Fitting a nanobody to a 2'-5' RNA ligase

How can one binder satisfy a surface that is both oily and charged? On this 2'-5' RNA ligase from Actinomycetota, the site mixes aliphatic and aromatic side chains with histidines and loops bearing acidic residues. Covering the oily parts is generally favorable, but polar groups that lose their water need new partners.

The target sequence: MGSWLRPRAGADPVLDTVTLGVAIAIPQPHATVLTNWRRRVGDPAAELIWPHVTLLPPTPVRLADLADIDKHLSETAAAGNPFVMHLAGTGTFRPTTPVVFIQIARGVGDCEVLEKAIRQGPLERDLDFPYHPHVTVAHEIDDSGLDAAYDGLAGFVARFTVMRFGLFSRDPDGHWRWRTEYEFGGTAPQLR

The starting nanobody: QVQLVESGGGLVQAGGSLRLSCAASGITFSDFDMGWYRQAPGKERELVAGILALSGRTYYADSVKGRFTISRDNAKNTVYLQMNSLKPEDTAVYYCAAMYALFGGGPYWGQGTQVTVSS

Predicted starting complex, target first:
């Protein structure tokens, strides 16, 4: 257990809770490309969170449960296998929400399996919406900025092996900080 | 767990005003985009207004621009919809929605509050 599991600035002392997220971090060099585009179009989130695929949305948890959560995530990762992810092209959730994202062309099923496994035990919760794995690259800006990201990243492609997922926590300043990595237990597939 | 509770609906004459409120609990409110949607009988639920968590930018359906104003009070975990110059076609059940700003996904929905605008 690391020192971040104790109460500190990121915790809500009134509720004795911390807000967690679980995600696959997009590796370099792709993360820099996506962050630079997010910054170029004026999205303030470029400075607040690393490019990622969400596996567990922001979830307030009690500090007392952190050790059980860490154990659960370790066991989930150990039972899982590395997989190949292809990212290709853009999509948008407009007009429902003002979001542009990179589509996952390969690895959606693996993300769905992980999401379901992670949302068990100490992280069990019902979500009132379907899970749609994606990589957000523009949000918090007007339609002209969203169009710029949509068109500018339309040819974006990336291929990599997903070897792990990470636990993030929200600091009071709005930054989401990478806290713990959980490596998969299985053998990596050939990257093609 | 996550609860969104709307209030402020009612019967009002055309040209009148109403202020809707939505109190949120079970979330870190400042992390969520908040929105108002509405559904009239026999119609699909449609966007009315939204307010983004990080930038504070607002956006509106064309049919309400200039008449409705969305705002939020993060200290009270509450989003508001000020509805002015109401028309009979604004008659609907109004729903509050909360959507994750940085991780995507959602929305969580409230139970709705009825707004009826009489001629």
């Amino acid at each position: 257990m690391g020192s971040w599991l104790r109460p500190r600035a990121g915790a809500d002392p009134v509720l004795d809770t911390v807000t967690l997220g679980v995600a696959i971090a997009i590796p370099q060099p792709h993360a820099t490309v996506l962050t630079n585009w997010r910054r170029r179009v004026g999205d303030p989130a470029a400075e607040l969170i690393w490019p990622h695929v969400t596996l567990l949305p922001p979830t307030p948890v009690r500090l007392a449960d952190l050790a059980d959560i860490d154990k659960h995530l370790s066991e989930t990762a150990a039972a899982g296998n590395p997989f190949v992810m292809h990212l290709a092209g853009t999509g948008t959730f407009r007009p429902t929400t003002p979001v542009v994202f990179i589509q996952i062309a390969r690895g959606v099923g693996d993300c769905e399996v992980l999401e379901k496994a992670i949302r068990q035990g100490p992280l069990e919760r019902d979500l009132d919406f379907p899970y749609h794995p994606h990589v957000t690259v523009a949000h918090e800006i007007d339609d002209s900025g969203l169009d710029a990201a949509y068109d500018g990243l339309a040819g974006f492609v990336a291929r990599f092996t997903v070897m792990r997922f990470g636990l993030f926590s929200r600091d009071p300043d709005g930054h989401w900080r990478w806290r713990t990595e959980y490596e998969f237990g299985g053998t990596a597939p050939q990257l093609r | 767990q996550v609860q969104l509770v709307e209030s402020g609906g009612g019967l009002v004459q055309a040209g009148g005003s109403l202020r809707l409120s939505c109190a949120a609990s079970g979330i870190t409110f400042s992390d969520f985009d908040m929105g108002w949607y509405r559904q009239a009988p026999g119609k699909e639920r449609e966007l009315v207004a939204g307010i983004l968590a990080l930038s504070g930018r607002t956006y509106y359906a064309d049919s309400v621009k200039g008449r409705f104003t969305i705002s939020r009070d993060n200290a009270k975990n509450t989003v508001y919809l000020q509805m002015n110059s109401l028309k009979p076609e604004d008659t609907a059940v109004y729903y509050c929605a909360a959507m994750y700003a940085l991780f995507g996904g959602g929305p969580y929905w409230g139970q709705g509050t009825q707004v009826t605008v009489s001629s």

Numbering runs sequentially along each chain, with no antibody scheme. All structures and outcomes here are computed predictions, untested by experiment. Each mutant carries substitutions in the binder and is compared with the baseline, the best design so far.

Q: Leu102, in the binder's CDR3 loop, rests against target Ala45, Ile49 and Trp176. What does Leu102Ile do?

A: Predicted affinity rises, and Ile102 enters the baseline. It keeps those partners and adds target Leu48, although binder Leu52 loses target Pro98. The different branching probably fits this hydrophobic patch better.

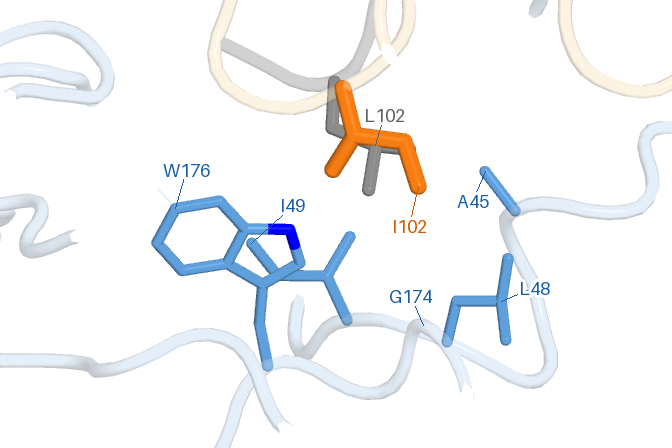
Leu102Ile, with the old side chain gray, the new one orange, and target Ala45, Leu48, Ile49 and Trp176 blue. Each close-up shows one of several predicted models, with close polar atoms joined by dashes; the description keeps to bonds found in a majority of the models.

Q: Tyr108 in CDR3 hydrogen-bonds to target Arg125 and lies against Asp128 and Phe129. How does Tyr108Leu fare?

A: It ranks far worse, so the baseline stays. No reliable bound arrangement emerges. Leucine may suit this partly polar spot poorly, though that need not make tyrosine the only option.

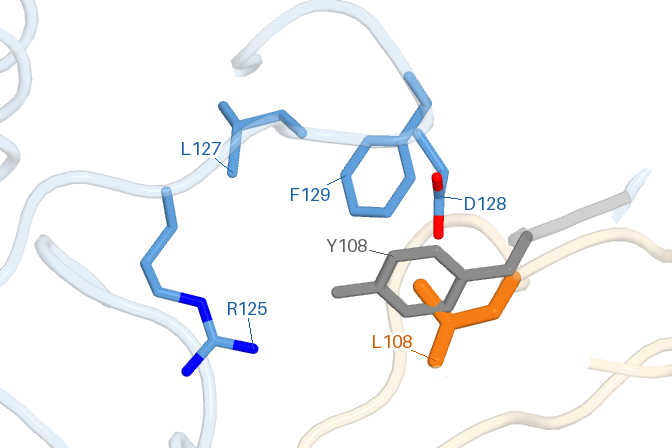
Tyr108Leu beside target Arg125, Asp128 and Phe129.

Q: In CDR2, Leu52 touches target Glu140 and Tyr59 touches Pro98, while CDR3's Gly105 grazes target Pro57 and Phe129. What follows from Leu52Ala, Tyr59Phe and Gly105Ile together?

A: The predicted effect is negative, and none is kept. The binder shifts: Ala52 still meets target Glu140, Phe59 moves to Glu140, Ile141 and Asp142, and Ile105 meets Pro57 and Pro58. Despite added packing elsewhere, binder Asp33 loses its hydrogen bond to target His139, and Ser55 its backbone-mediated bonds to Glu140. That trade may be the cost, but no single substitution can be blamed.

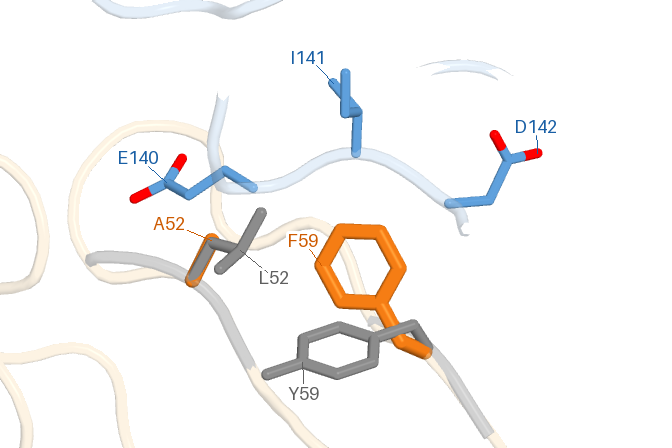
Tyr59Phe and Leu52Ala near target Glu140, Ile141 and Asp142, with the old binder laid onto the new pose.

Q: CDR2's Leu54 touches target Pro44, Leu48 and Glu140, and CDR3's Met99 touches Thr97. Binder Phe103 nestles among target Gly21, Ala23, Ile49, His52, Thr54, Pro58, Phe168 and Trp176. What about Leu54Tyr, Met99Thr and Phe103Tyr?

A: Predicted affinity falls sharply, and the baseline holds. The binder's placement becomes uncertain. Burying a hydroxyl in the Phe103 pocket could be costly, though the other substitutions may contribute.

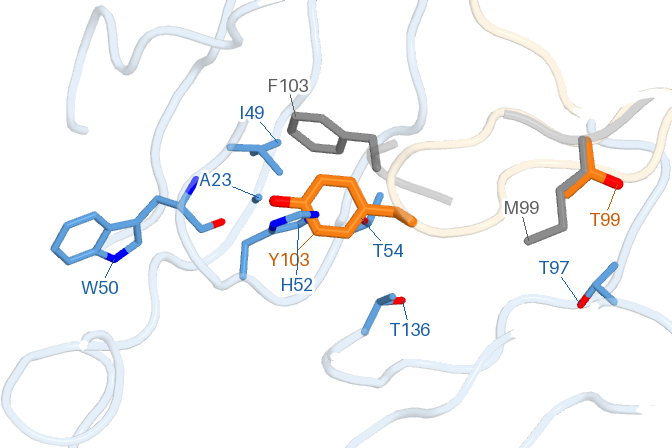
Phe103Tyr and Met99Thr, overlaid on the baseline pose, near target Ile49, His52, Thr54 and Thr97.

Q: The backbone of Ala101 in CDR3 hydrogen-bonds to target His139. What happens with Ala101Gly?

A: The mutant ranks far worse, with no dependable pose, and alanine stays. Glycine could make the same bond, so the contacts do not explain this. Added flexibility may unsettle the loop.

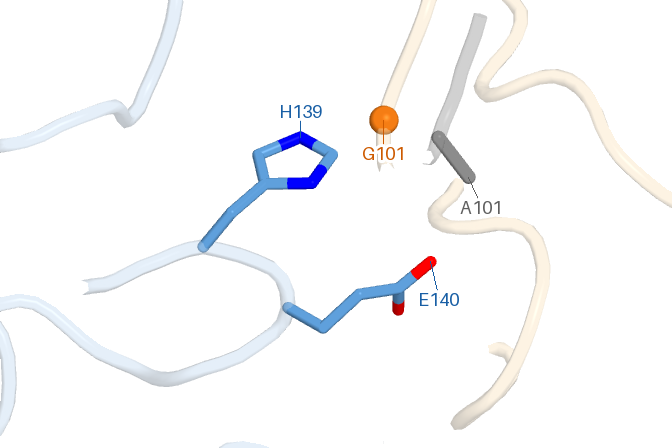
Ala101Gly beside target His139 and Glu140.

Q: Asp31 in CDR1 forms a salt bridge with target Arg170, Leu54 bonds through its backbone to target Glu140, and Phe103 fills its pocket. How do Asp31Glu, Leu54Trp and Phe103Met fare?

A: Predicted affinity is much lower, and all are dropped. The complex cannot be modelled with confidence. A bulkier residue 54 or the missing ring at 103 might be responsible, but the effects are inseparable.

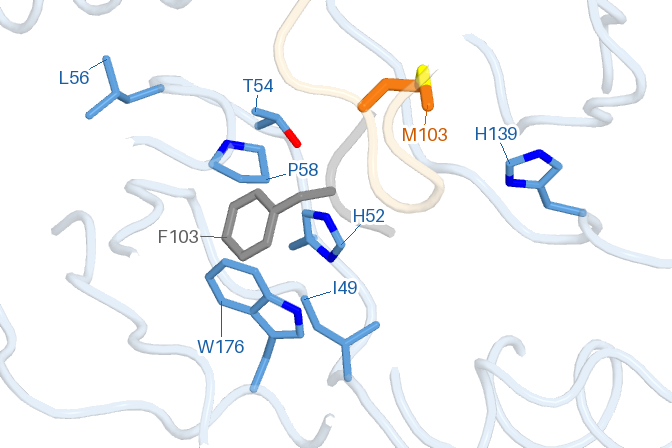
Phe103Met, overlaid on the baseline pose, among target Ile49, His52, Pro58 and Trp176.

Q: Besides filling the pocket, binder Phe103 makes a backbone hydrogen bond to target Thr54. What does Phe103His do alone?

A: The predicted effect is strongly negative, so phenylalanine remains. No convincing pose appears. A smaller, more polar ring probably serves this largely hydrophobic pocket poorly.

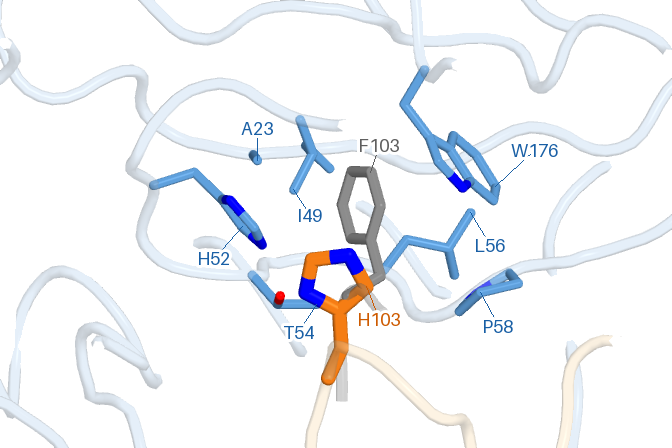
Phe103His, overlaid on the baseline pose, among target Ala23, Ile49, His52 and Trp176.

Q: Binder Asp31 pairs with target Arg170, CDR2's Ser55 hydrogen-bonds to target Glu140, and CDR3's Gly106 brushes target Phe129. What comes of Asp31Tyr, Ser55Thr and Gly106Ser?

A: This mutant ranks far worse and is set aside, its docking unresolved. Tyrosine cannot form the salt bridge and threonine might crowd Glu140, but neither idea is tested alone.

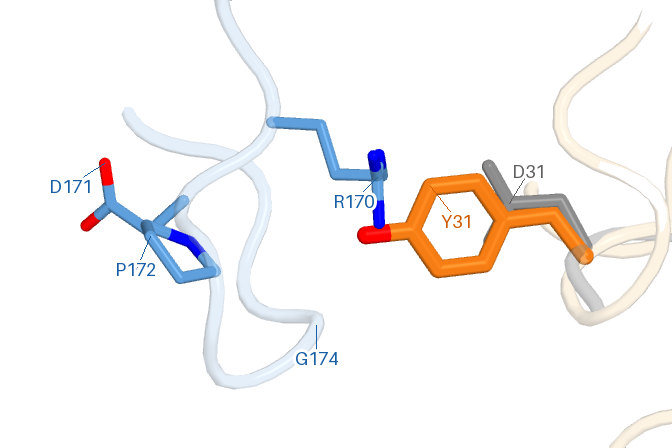
Asp31Tyr, overlaid on the baseline pose, near target Arg170, Asp171 and Pro172.

Q: Binder Tyr59 leans on target Pro98. What is the effect of Tyr59Asn?

A: Predicted affinity falls, and tyrosine stays. Asn59 finds no lasting partner, and binder Ser55 loses its bond to the backbone of target Glu140. Aromatic rings pack well against proline, which may help steady CDR2.

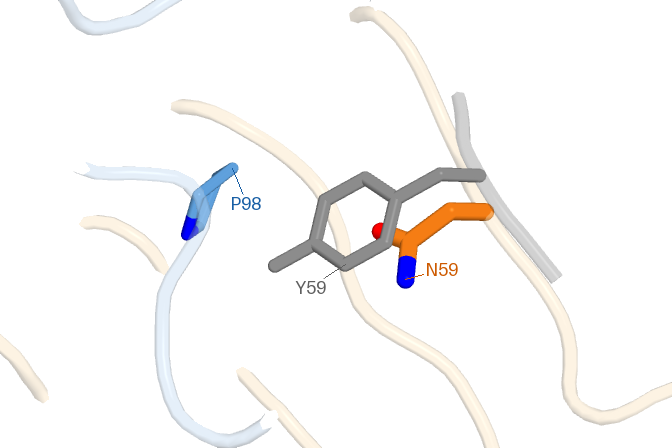
Tyr59Asn beside target Pro98.

Q: Binder Leu54 lies against target Pro44, Leu48 and Glu140. Where does Leu54Glu rank?

A: It ranks far worse, leaving the baseline unchanged. There is no trustworthy pose to inspect, but a carboxylate would plausibly repel Glu140 and match the nonpolar neighbors badly.

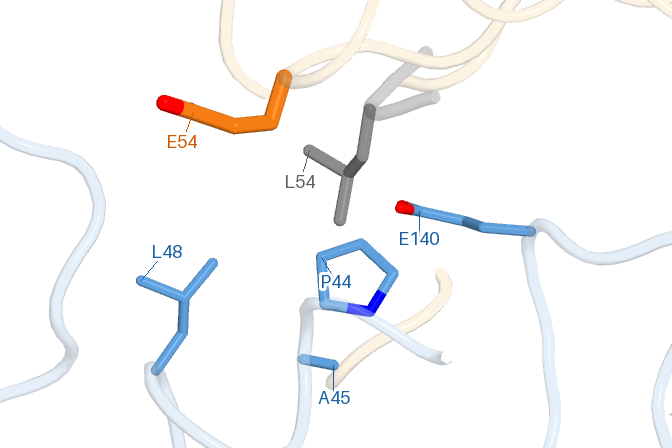
Leu54Glu near target Pro44, Ala45, Leu48 and Glu140.

Q: Binder Ile102 touches target Ala45, Leu48, Ile49 and Trp176. What about Ile102Lys?

A: Predicted affinity falls steeply, and isoleucine is retained. The binder finds no clear placement, probably because burying a charge in this oily patch is expensive.

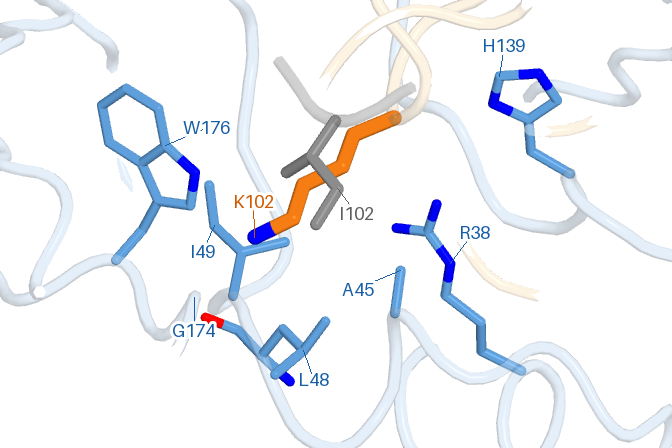
Ile102Lys, overlaid on the baseline pose, near target Ala45, Leu48, Ile49 and Trp176.

Q: Tyr100 in CDR3 lies along target Pro57 and Pro58 and hydrogen-bonds to the Pro58 backbone. What does Tyr100Phe do?

A: The predicted effect is strongly negative, and the baseline stands. The bound geometry is uncertain. Perhaps a large ring here needs its hydroxyl to hold it in place.

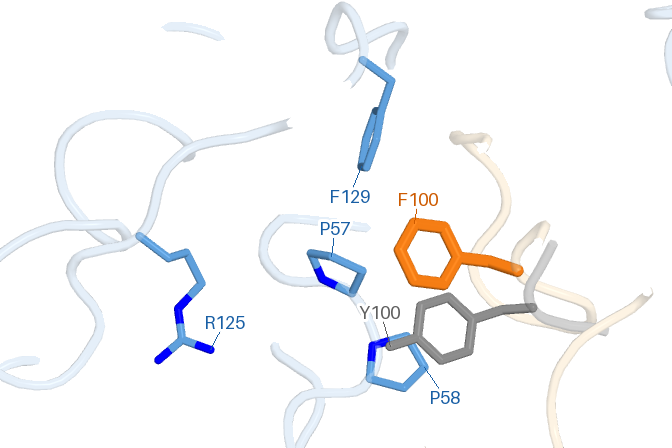
Tyr100Phe near target Pro57, Pro58, Arg125 and Phe129.

Q: The ring of binder Tyr59 contacts target Pro98. How does Tyr59Val compare?

A: Predicted affinity is far lower, so it is discarded. No credible pose results. Like asparagine, valine may be too short to replace the ring, though the contacts do not explain its larger penalty.

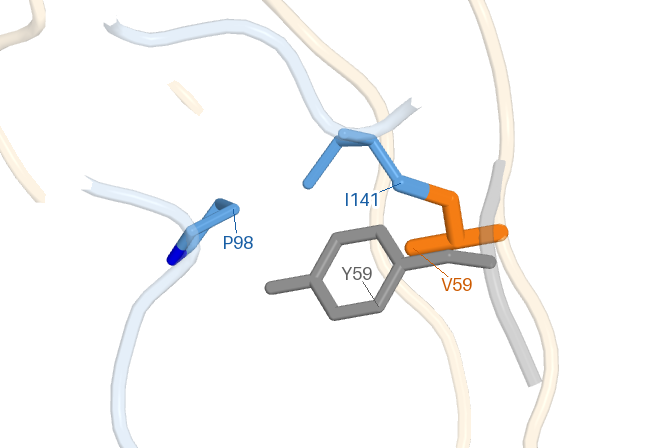
Tyr59Val beside target Pro98 and Ile141.

Q: CDR1's Asp33 hydrogen-bonds to target His139 and sits near the likewise negative Glu140. Binder Tyr100 contacts target Pro57 and Pro58, and Tyr108 contacts Arg125, Asp128 and Phe129. What follows from Asp33Glu, Tyr100Pro and Tyr108Thr?

A: The mutant ranks better and becomes the baseline. Glu33 keeps the His139 bond, reaches target Pro98 and no longer has its charge close to Glu140. Pro100 touches Pro58, while Thr108 only skims Asp128. Binder Trp109 gains a backbone bond to Asp128, and Phe103 loses its own to target Thr54. Reduced repulsion or a stiffer loop may help, but no substitution can take sole credit. Both tyrosines prove replaceable in this combination, so lost contacts alone may not explain their earlier results.

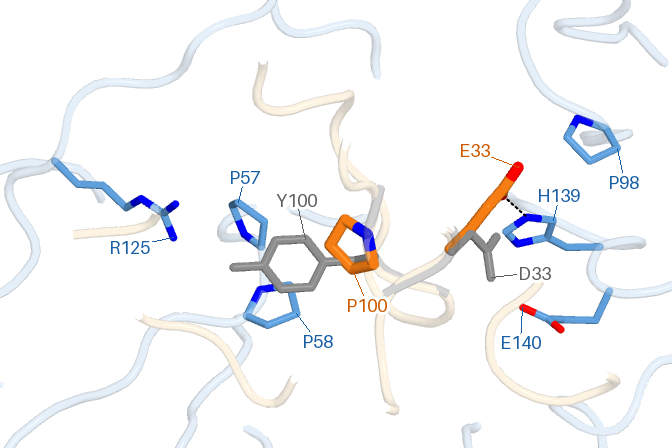
Tyr100Pro and Asp33Glu near target Pro58, Pro98, His139 and Glu140.

Q: Leu52 in CDR2 touches target Glu140. What happens with Leu52Tyr?

A: Predicted affinity is higher, and Tyr52 is kept. It contacts target Pro98, Glu140 and Ile141 and hydrogen-bonds to the Ile141 backbone. Binder Arg57 trades packing against Ile141 for a salt bridge with target Asp142. A broad ring with a polar tip seems to suit this mixed surface.

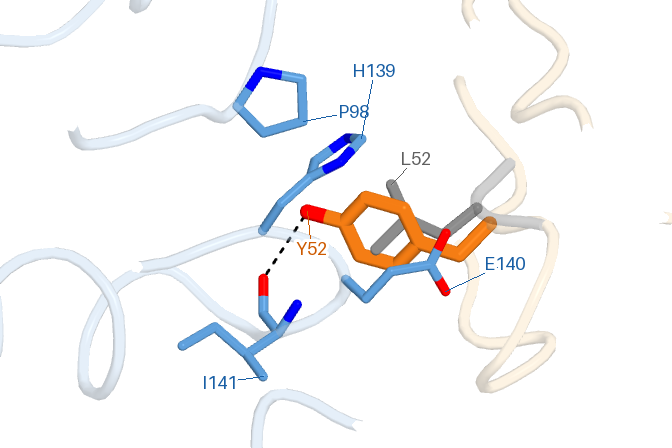
Leu52Tyr near target Pro98, Glu140 and Ile141.

The best design overall carries Asp33Glu, Leu52Tyr, Tyr100Pro, Leu102Ile and Tyr108Thr. It ranks far better than the start, and its interface is predicted with moderate confidence.

Its sequence: QVQLVESGGGLVQAGGSLRLSCAASGITFSDFEMGWYRQAPGKERELVAGIYALSGRTYYADSVKGRFTISRDNAKNTVYLQMNSLKPEDTAVYYCAAMPAIFGGGPTWGQGTQVTVSS

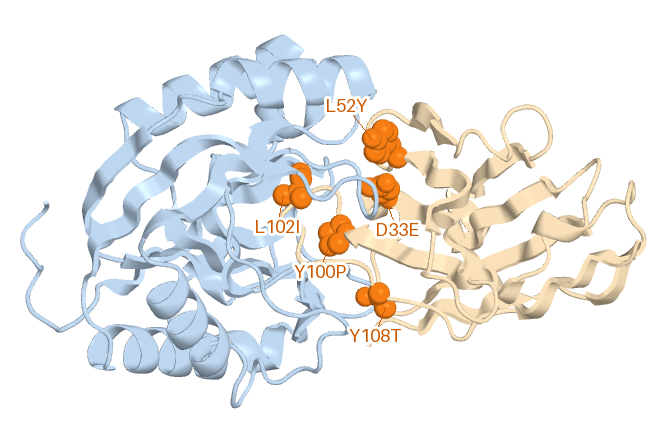
The final complex, with the target pale blue, the binder pale orange and the substituted side chains as orange spheres.

What, then, does this target want? The predictions favor a hydrophobic CDR3 tip, with Phe103 in the pocket lined by target Ile49, His52 and Trp176, Ile102 against the nearby helix, and Ala101 offering its backbone to target His139. In CDR2 they favor tyrosines at 52 and 59 against target Pro98, a nonpolar Leu54, and Ser55 bonded to target Glu140. Around these, binder Asp31, Glu33 and Arg57 pair with target Arg170, His139 and Asp142, respectively. Glu33, Pro100 and Thr108 are supported only as a set.

The predictions disfavor lysine at 102, glutamate at 54, a polar ring at 103, glycine at 101 and short side chains at 59. They also disfavor Tyr100Phe and Tyr108Leu alone, although other residues are accepted there in combination.